Nanobody variants against the putative metallo-hydrolase YflN

The target is the putative metallo-hydrolase YflN from Bacillota: MKNTDTTLNFKMLTLEHNPFGASAAIYPTLLWDDNGATLVDVGYPGQLKELTTAVEQAGVWLKQIRRIVFTHQDWDHIGNVSDLQDALGNEAEIYTHANERDYIEGVVPYIKMTPQRIEARIQSLPENIREQAAALFANIPTVHVHKTFQDKDVLPFHDGVQVIHTPGHTPGHICLYLRNHRMLIAGDQLRIQDEILVGPAPEHTADMRSALESLRKLQDYDIDYVICYHGGLYGPQASVRIAQLVAEAAS

The starting nanobody, numbered sequentially along its chain, is: QVQLVETGGGLVQPGGSLRLSCTASGFTSDGLDSHWVRQAPGKGLEWLSSINQSGTKRSYADSVKGRFTISRDNAKNTLYLQMNSLQPDDTAVYFCARFDFTIFFYLDDYWGQGTQVTVSS

Predicted complex (target, then binder):
């Protein structure tokens, strides 16, 4: 009758990154239950120490991480994966949407980071910054993807977590919907600017028409809170604000 | 396309003041914050100050707080840094830049070429 309670725990992690000593943050999510822990996105290259601290402050030790889910291919989401896998003995299973796989595995260049765009970018910078920029761009990881999701898949290792394919920012961008908590892990589909929930950034979005259509898709879900990778936690009554954003986009 | 040009650098005595300007040309509605960053001889880049597009939010590094003031004039597409109480260790090349901290060195960053500030007695 009553068996092991596998109630899902989750925590929005705060991962600071300090360009030139400035203070900024990104917000990956930790999920865990009796089946182990899952990280949803992993931060910038070089952030293993910060990520480990944030996970342990949630009461989970790093070695409990058995799975990594990427919302999409951008380097501020996947960048820490090589160091993290090394710390985990290369035993974590990596999941993403099928449309991200070839990018993350290095079969094709990252959408926003083609060799041509990187070269043009480095040449546009002041000479004394170029070496630092080149070194940074040389460290964008690729990694083996163990399994892929499709739209509406339910995670097999956590109760009540559903994949929503929200293409536009990248072709395989996903949100995760925590049904029992009415919570959306939004990746870059939604952001917070000045305490206000806003839609995808046009300047950082590969296909804005698709991203806006993906925004309409979120109206099919009862969403009370949103974890935005850029900006943190928004809510309550996030579905009301999402409907406003959809209406604004239709104009 | 977008160009950022810093002016106002130069030689100043310790305790002196300078005002740096950064004029943007081309399209400037990019959704990015504006920043001042410096590089002292033999050191890495050091962030100093940021201001959002509307000018309503400003931030400063501890090393310059109380001495430096960031401001902007959107009608002139110009960013300013007022630097007071300058000391020899403020000697550096000063850059203005537009970028998002959460997407640092993303393909949409813009940087000026820098202006030299030298503080010596």
């Amino acid at each position: 009758m009553k068996n092991t309670d596998t109630t899902l725990n989750f925590k929005m992690l705060t991962l600071e990154h300090n360009p030139f000593g400035a203070s900024a943050a990104i917000y990956p999510t930790l999920l865990w239950d009796d089946n182990g822990a899952t990280l949803v996105d992993v931060g910038y290259p070089g952030q293993l120490k910060e990520l480990t601290t944030a996970v342990e402050q949630a009461g989970v030790w790093l070695k409990q991480i058995r799975r990594i889910v990427f919302t999409h291919q951008d380097w501020d989401h996947i960048g820490n994966v090589s160091d993290l896998q090394d710390a985990l003995g290369n035993e974590a299973e990596i999941y993403t949407h099928a449309n991200e796989r070839d990018y993350i595995e290095g079969v094709v260049p990252y959408i926003k980071m083609t060799p041509q765009r990187i070269e043009a970018r480095i040449q546009s910078l002041p000479e004394n910054i170029r070496e630092q920029a080149a070194a940074l761009f040389a460290n964008i990881p690729t990694v083996h993807v163990h399994k892929t999701f499709q739209d509406k898949d339910v995670l097999p290792f956590h109760d009540g977590v559903q994949v929503i394919h929200t293409p536009g920012h990248t072709p395989g961008h996903i949100c995760l919907y925590l049904r029992n908590h009415r919570m959306l892990i939004a990746g870059d589909q939604l952001r917070i600017q000045d305490e206000i929930l806003v839609g995808p950034a046009p300047e950082h979005t590969a296909d804005m028409r698709s991203a806006l259509e993906s925004l309409r898709k979120l109206q099919d879900y009862d969403i009370d809170y949103v974890i935005c990778y850029h900006g943190g936690l928004y809510g309550p009554q996030a579905s009301v604000r999402i409907a406003q954003l959809v209406a604004e986009a239709a104009s | 396309q977008v160009q950022l040009v810093e002016t106002g650098g130069g030689l100043v005595q310790p305790g002196g003041s300078l005002r740096l300007s950064c004029t943007a040309s081309g399209f400037t509605s990019d959704g990015l914050d504006s920043h001042w960053v410096r590089q002292a001889p033999g050191k890495g880049l050091e962030w100093l100050s940021s201001i959002n597009q509307s000018g309503t939010k400003r931030s400063y590094a501890d090393s310059v707080k109380g001495r430096f003031t960031i401001s902007r004039d959107n009608a002139k597409n110009t960013l300013y840094l007022q630097m007071n109480s300058l000391q020899p260790d403020d000697t550096a090349v000063y850059f203005c830049a537009r970028f998002d901290f959460t997407i640092f060195f993303y393909l949409d960053d813009y940087w000026g070429q820098g202006t030299q500030v030298t503080v010596s007695s």

Every structure and binding outcome described here is a computational prediction, not a measurement.

The variant containing p.Tyr106Asn and p.Leu107Asn, both in the binder's CDR3 loop, is predicted to bind about as tightly as the starting design, which remains the baseline. Binder Tyr106 only grazes target Arg121, while Leu107 rests against target Lys112, Met113, Arg117 and Arg121. The polar asparagines give up nearly all of this, the pose shifts, and binder Asp108 loses target His204. The contacts do not explain why these losses are tolerated.

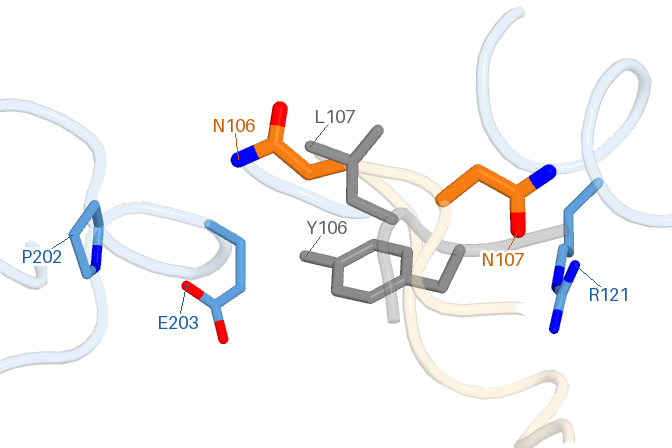
Edits p.Tyr106Asn and p.Leu107Asn, with the old binder laid onto the new pose, old side chains gray, new ones orange, and target Arg121, Pro202 and Glu203 blue. Here and below, any dashes link polar atoms that lie close in one sampled model; the text goes by what most predictions agree on, which may be fewer bonds.

The predicted affinity of the p.Thr102Asp and p.Ile103Arg variant comes out ahead of the baseline. Both CDR3 positions keep their backbone hydrogen bonds to target Tyr44, and Asp102 adds one to target His230. Arg103 lies against target His204 and His230 as isoleucine does, but its charged tip also forms a salt bridge with target Asp188. Binder Asp100 gains a hydrogen bond to target His204. Adding polar bonds without sacrificing packing probably helps, though neither edit can be credited alone. Both are carried forward.

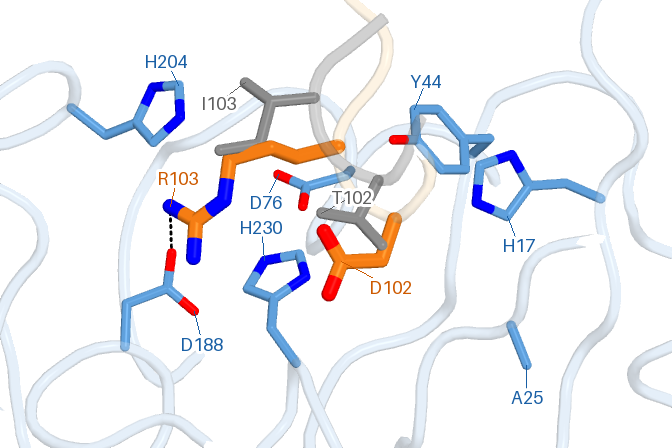
Edits p.Thr102Asp and p.Ile103Arg with target Tyr44, Asp188, His204 and His230.

After p.Asp109Ser in CDR3, computed affinity is essentially unchanged. The backbone hydrogen bond from this position to target Arg121 gives way to glancing contacts with target Arg121, Ser124 and Leu125, and binder Leu107 also loses its packing against that arginine. These interactions appear dispensable here, and the baseline stands.

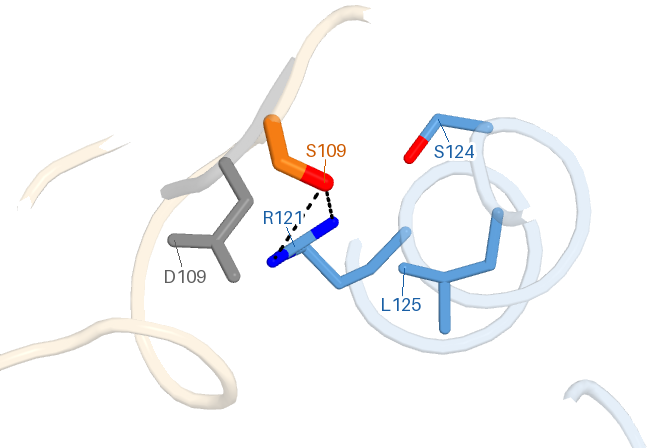
Edit p.Asp109Ser with target Arg121, Ser124 and Leu125.

For p.Gly31Pro in CDR1 with p.Phe104Ile in CDR3, the predicted verdict is neutral for binding. Proline makes fuller contact with target Glu203. Isoleucine keeps the contact with target Phe20 and adds Pro19, but lacks the backbone hydrogen bond to target Tyr44. Elsewhere, binder Tyr106 loses hydrophobic contacts, while binder Phe105 reaches target Leu136 and binder Asp109 forms a salt bridge with target Arg121. Gains and losses may cancel, and neither edit is kept.

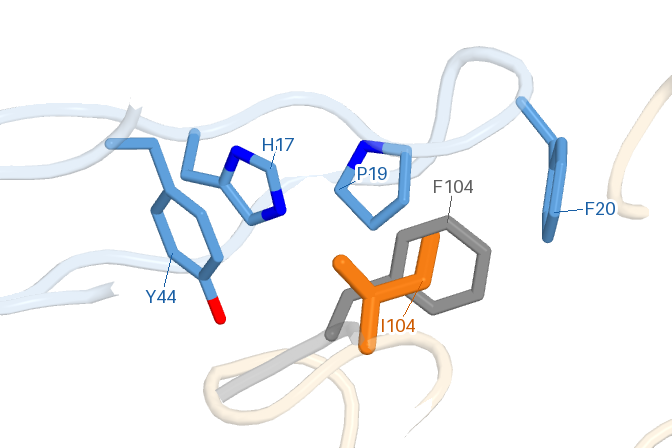
Edit p.Phe104Ile with target His17, Pro19, Phe20 and Tyr44.

With p.Phe105Leu and p.Tyr110Thr in CDR3, the binder is expected to be on par with the baseline. Position 105 exchanges target Trp75 and Asp76 for Phe20, a reasonable partner for a nonpolar leucine. Position 110 loses only a marginal contact with target Arg121. Neither aromatic ring seems essential in this setting, and the baseline is retained.

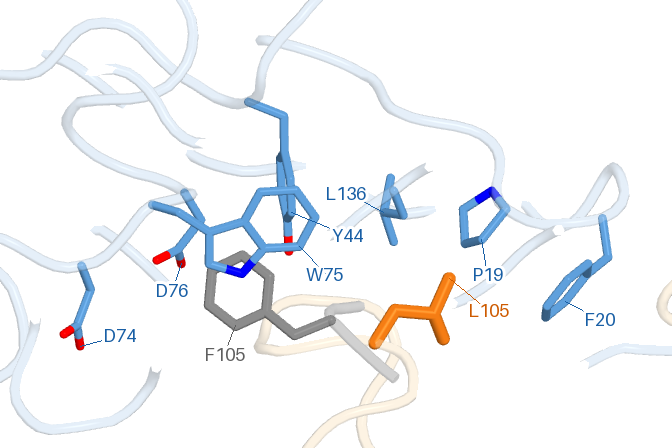
Edit p.Phe105Leu with target Phe20, Trp75, Asp76 and Leu136.

The sequence containing p.Asp100Glu and p.Asp109Ser is modelled to bind with much the same tightness. The longer glutamate loses the hydrogen bond to target His204 and stays near the like charge of target Glu203. Serine this time preserves the bond to target Arg121, which runs through the backbone and needs no acidic side chain. Neither edit is adopted.

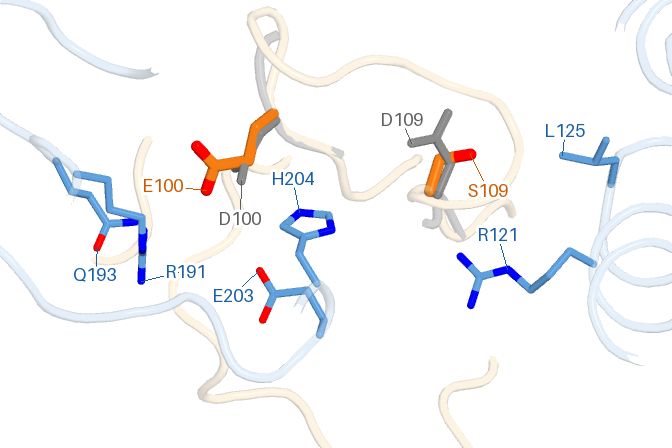
Edits p.Asp100Glu and p.Asp109Ser with target Arg121, Glu203 and His204.

Set against the baseline, the p.Phe99Met and p.Tyr110Asp variant comes out ahead in predicted affinity. At the start of CDR3, methionine touches target Phe20 less than phenylalanine does, while position 110 still only brushes target Arg121. Binder Phe101 now meets target Phe20, and target Asn128 trades a hydrogen bond from binder Gln39 for packing with binder Phe95. The loop may settle differently, or the new negative charge may suit the nearby arginine, but the contacts give no clear explanation. Both edits enter the baseline.

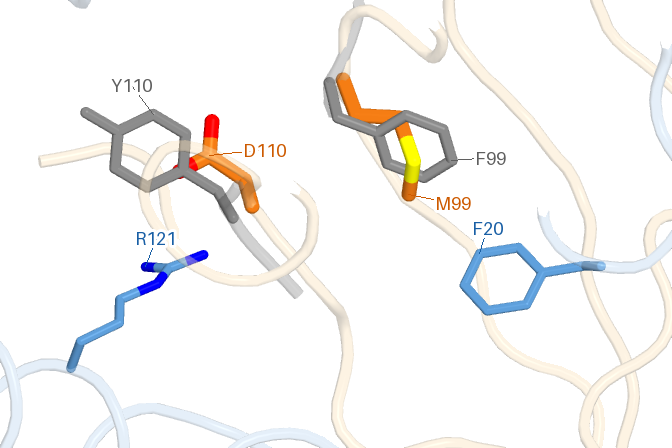
Edits p.Phe99Met and p.Tyr110Asp with target Phe20 and Arg121.

Predicted affinity after p.Arg103Tyr and p.Asp108Gly is reduced. Tyrosine preserves the backbone bond to target Tyr44 and the packing against His204 and His230, but cannot form the salt bridge with target Asp188. Glycine removes a second salt bridge, to target Arg117, and binder Asp102 loses a hydrogen bond to target His230. The missing charge pairs are a plausible cause, although their shares cannot be separated. The edits are dropped.

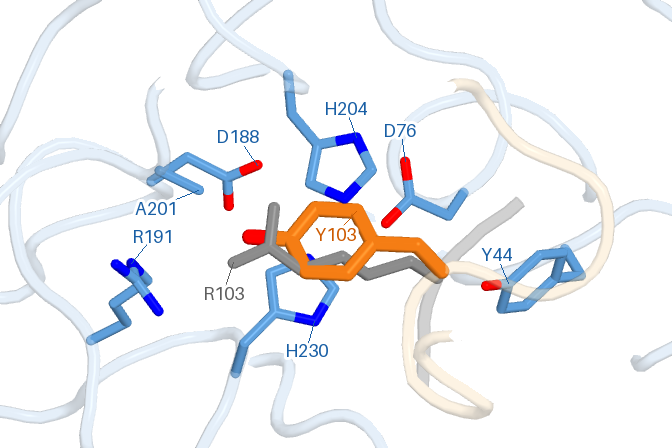
Edit p.Arg103Tyr with target Tyr44, Asp188, Arg191, His204 and His230.

The pairing of p.Arg103Pro with p.Phe104His is computed to be destabilizing for binding. Proline still sits against target His204 and His230, but it has neither a charge nor a backbone amide hydrogen, and the links to target Asp188 and Tyr44 both disappear. Histidine replaces a faint contact with target Tyr44 by hydrogen bonding to target Asp74 and touching His204. These additions apparently fail to compensate, and the baseline holds.

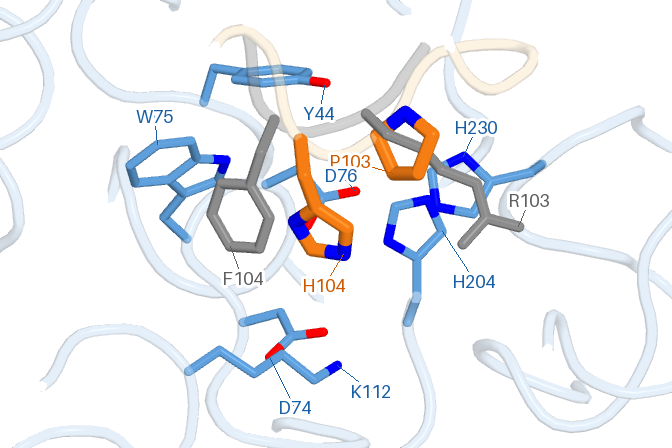
Edits p.Arg103Pro and p.Phe104His with target Tyr44, Asp74, His204 and His230.

With p.Phe101Tyr and p.Phe104Thr, the nanobody is predicted to be a far poorer binder than the baseline. Position 101 leaves the nonpolar target loop of Pro19, Phe20 and Ala22 for target Gln193, perhaps because the added hydroxyl prefers polar surroundings. The small threonine finds no lasting partner. Between them, binder Asp102 loses hydrogen bonds to target Tyr44 and His230, suggesting that the pair unsettles this whole stretch of CDR3. Neither edit is kept.

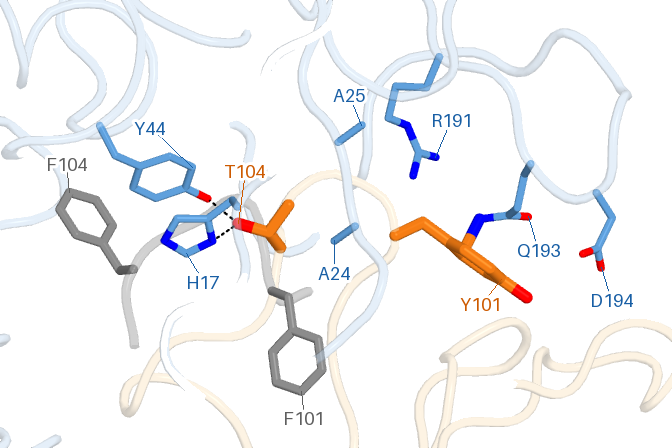
Edits p.Phe101Tyr and p.Phe104Thr, the old binder laid onto the new pose, with target His17, Tyr44 and Gln193.

The sequence containing p.Phe101Leu alone is predicted to bind more tightly. Leucine stays on target Pro19 and Ala22 while releasing Phe20, and binder Leu107 gains contact with target Lys112. A smaller, wholly nonpolar side chain may fit this target loop more comfortably than an aromatic ring. The edit joins the baseline.

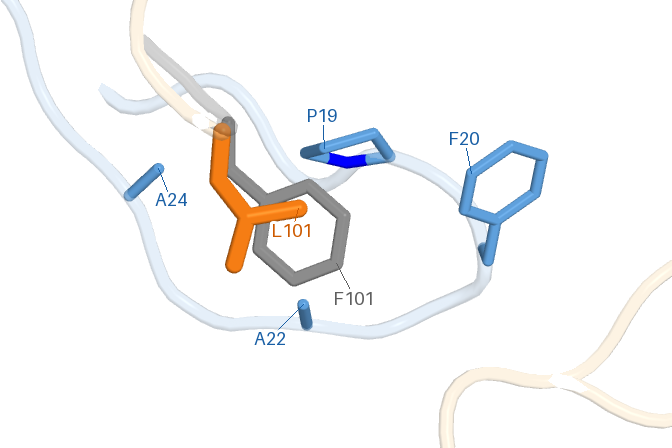
Edit p.Phe101Leu with target Pro19, Phe20, Ala22 and Ala24.

The computed affinity of the p.Asp109Ser and p.Asp110Tyr variant comes out ahead of the baseline. Serine keeps the backbone hydrogen bond to target Arg121 but forfeits the salt bridge, and the restored tyrosine, like the aspartate it replaces, hardly reaches that residue. Binder Gly31 gains a backbone hydrogen bond to target Glu203, while binder Leu101 and Tyr106 shed contacts. These changes do not readily account for the gain. Since Ser109 with Tyr110 is neutral in earlier variants, the benefit may depend on the surrounding sequence. Both edits are carried forward.

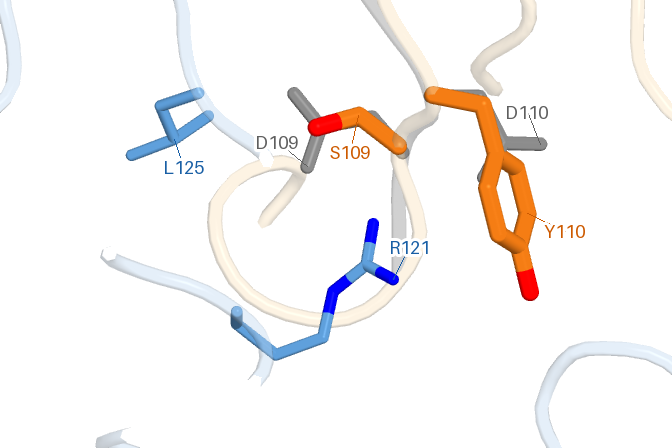
Edits p.Asp109Ser and p.Asp110Tyr with target Arg121 and Leu125.

After p.Leu32Tyr in CDR1 and p.Phe104Ile in CDR3, predicted affinity is sharply reduced. In this baseline, binder Phe104 nestles among target Tyr44, Trp75, Leu136 and Phe137. Isoleucine reaches only the first two, though it adds a backbone bond to Tyr44. Position 32 stays against target Glu203, but that glutamate loses its bond to binder Gly31 and now lies near the like charge of binder Asp100. Either edit could be responsible, particularly as Ile104 is tolerated in an earlier variant with different packing. The baseline is unchanged.

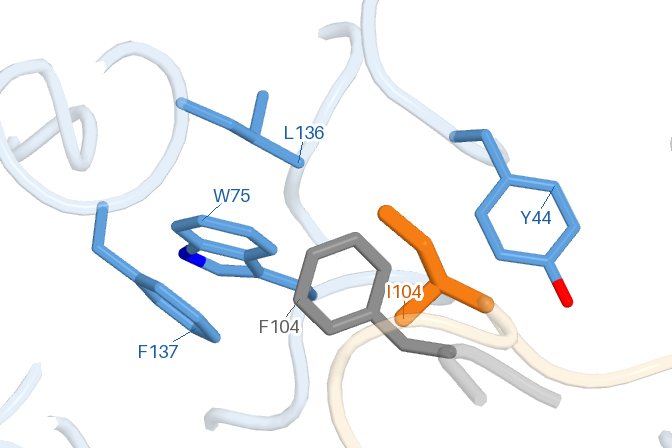
Edit p.Phe104Ile with target Tyr44, Trp75, Leu136 and Phe137.

For p.Asp102Gly, the predicted verdict is strongly destabilizing for binding. Glycine retains the backbone hydrogen bond to target Tyr44 but loses both the hydrogen bonding and the packing with target His230. Binder Phe104 also parts from target Phe137. This single edit suggests that the side chain at 102 anchors the loop, although the flexibility of glycine may add to the cost. It is not adopted.

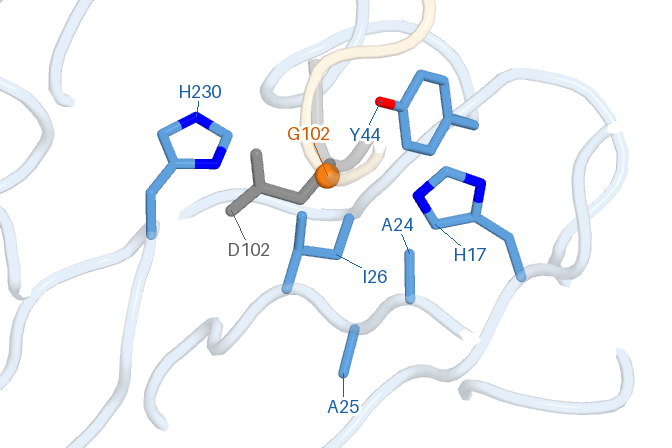
Edit p.Asp102Gly with target His17, Tyr44 and His230.

The best design overall carries p.Phe99Met, p.Phe101Leu, p.Thr102Asp, p.Ile103Arg and p.Asp109Ser, with position 110 back at its original tyrosine. It is predicted to bind far better than the start, through a confidently modelled interface. Its sequence is: QVQLVETGGGLVQPGGSLRLSCTASGFTSDGLDSHWVRQAPGKGLEWLSSINQSGTKRSYADSVKGRFTISRDNAKNTLYLQMNSLQPDDTAVYFCARMDLDRFFYLDSYWGQGTQVTVSS

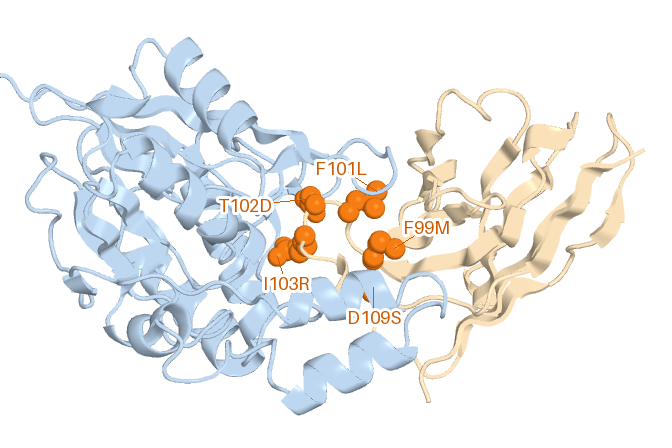
The whole final complex, with the target pale blue, the binder pale orange and side chains that differ from the start as orange spheres.

The predictions favor a binder whose CDR3 combines a polar anchor with hydrophobic flanks. At its center, binder Asp102 hydrogen bonds to target His230, binder Arg103 pairs with target Asp188, and both hold target Tyr44 through backbone bonds. Binder Asp108 supplies another charge pair, with target Arg117. On the flanks, the models favor leucine at 101 against target Pro19 and retain phenylalanine at 104 among target Tyr44, Trp75, Leu136 and Phe137. The unedited framework residues Leu45, Trp47 and Trp111 surround target Phe20 with further nonpolar surface. Binder positions 105 to 107, 109 and 110 appear more permissive. The clearest thing to avoid is glycine at 102. On the evidence of paired edits, the predictions also disfavor removing the charges at 103 and 108, placing polar side chains at 101 and 104, and combining tyrosine at 32 with isoleucine at 104.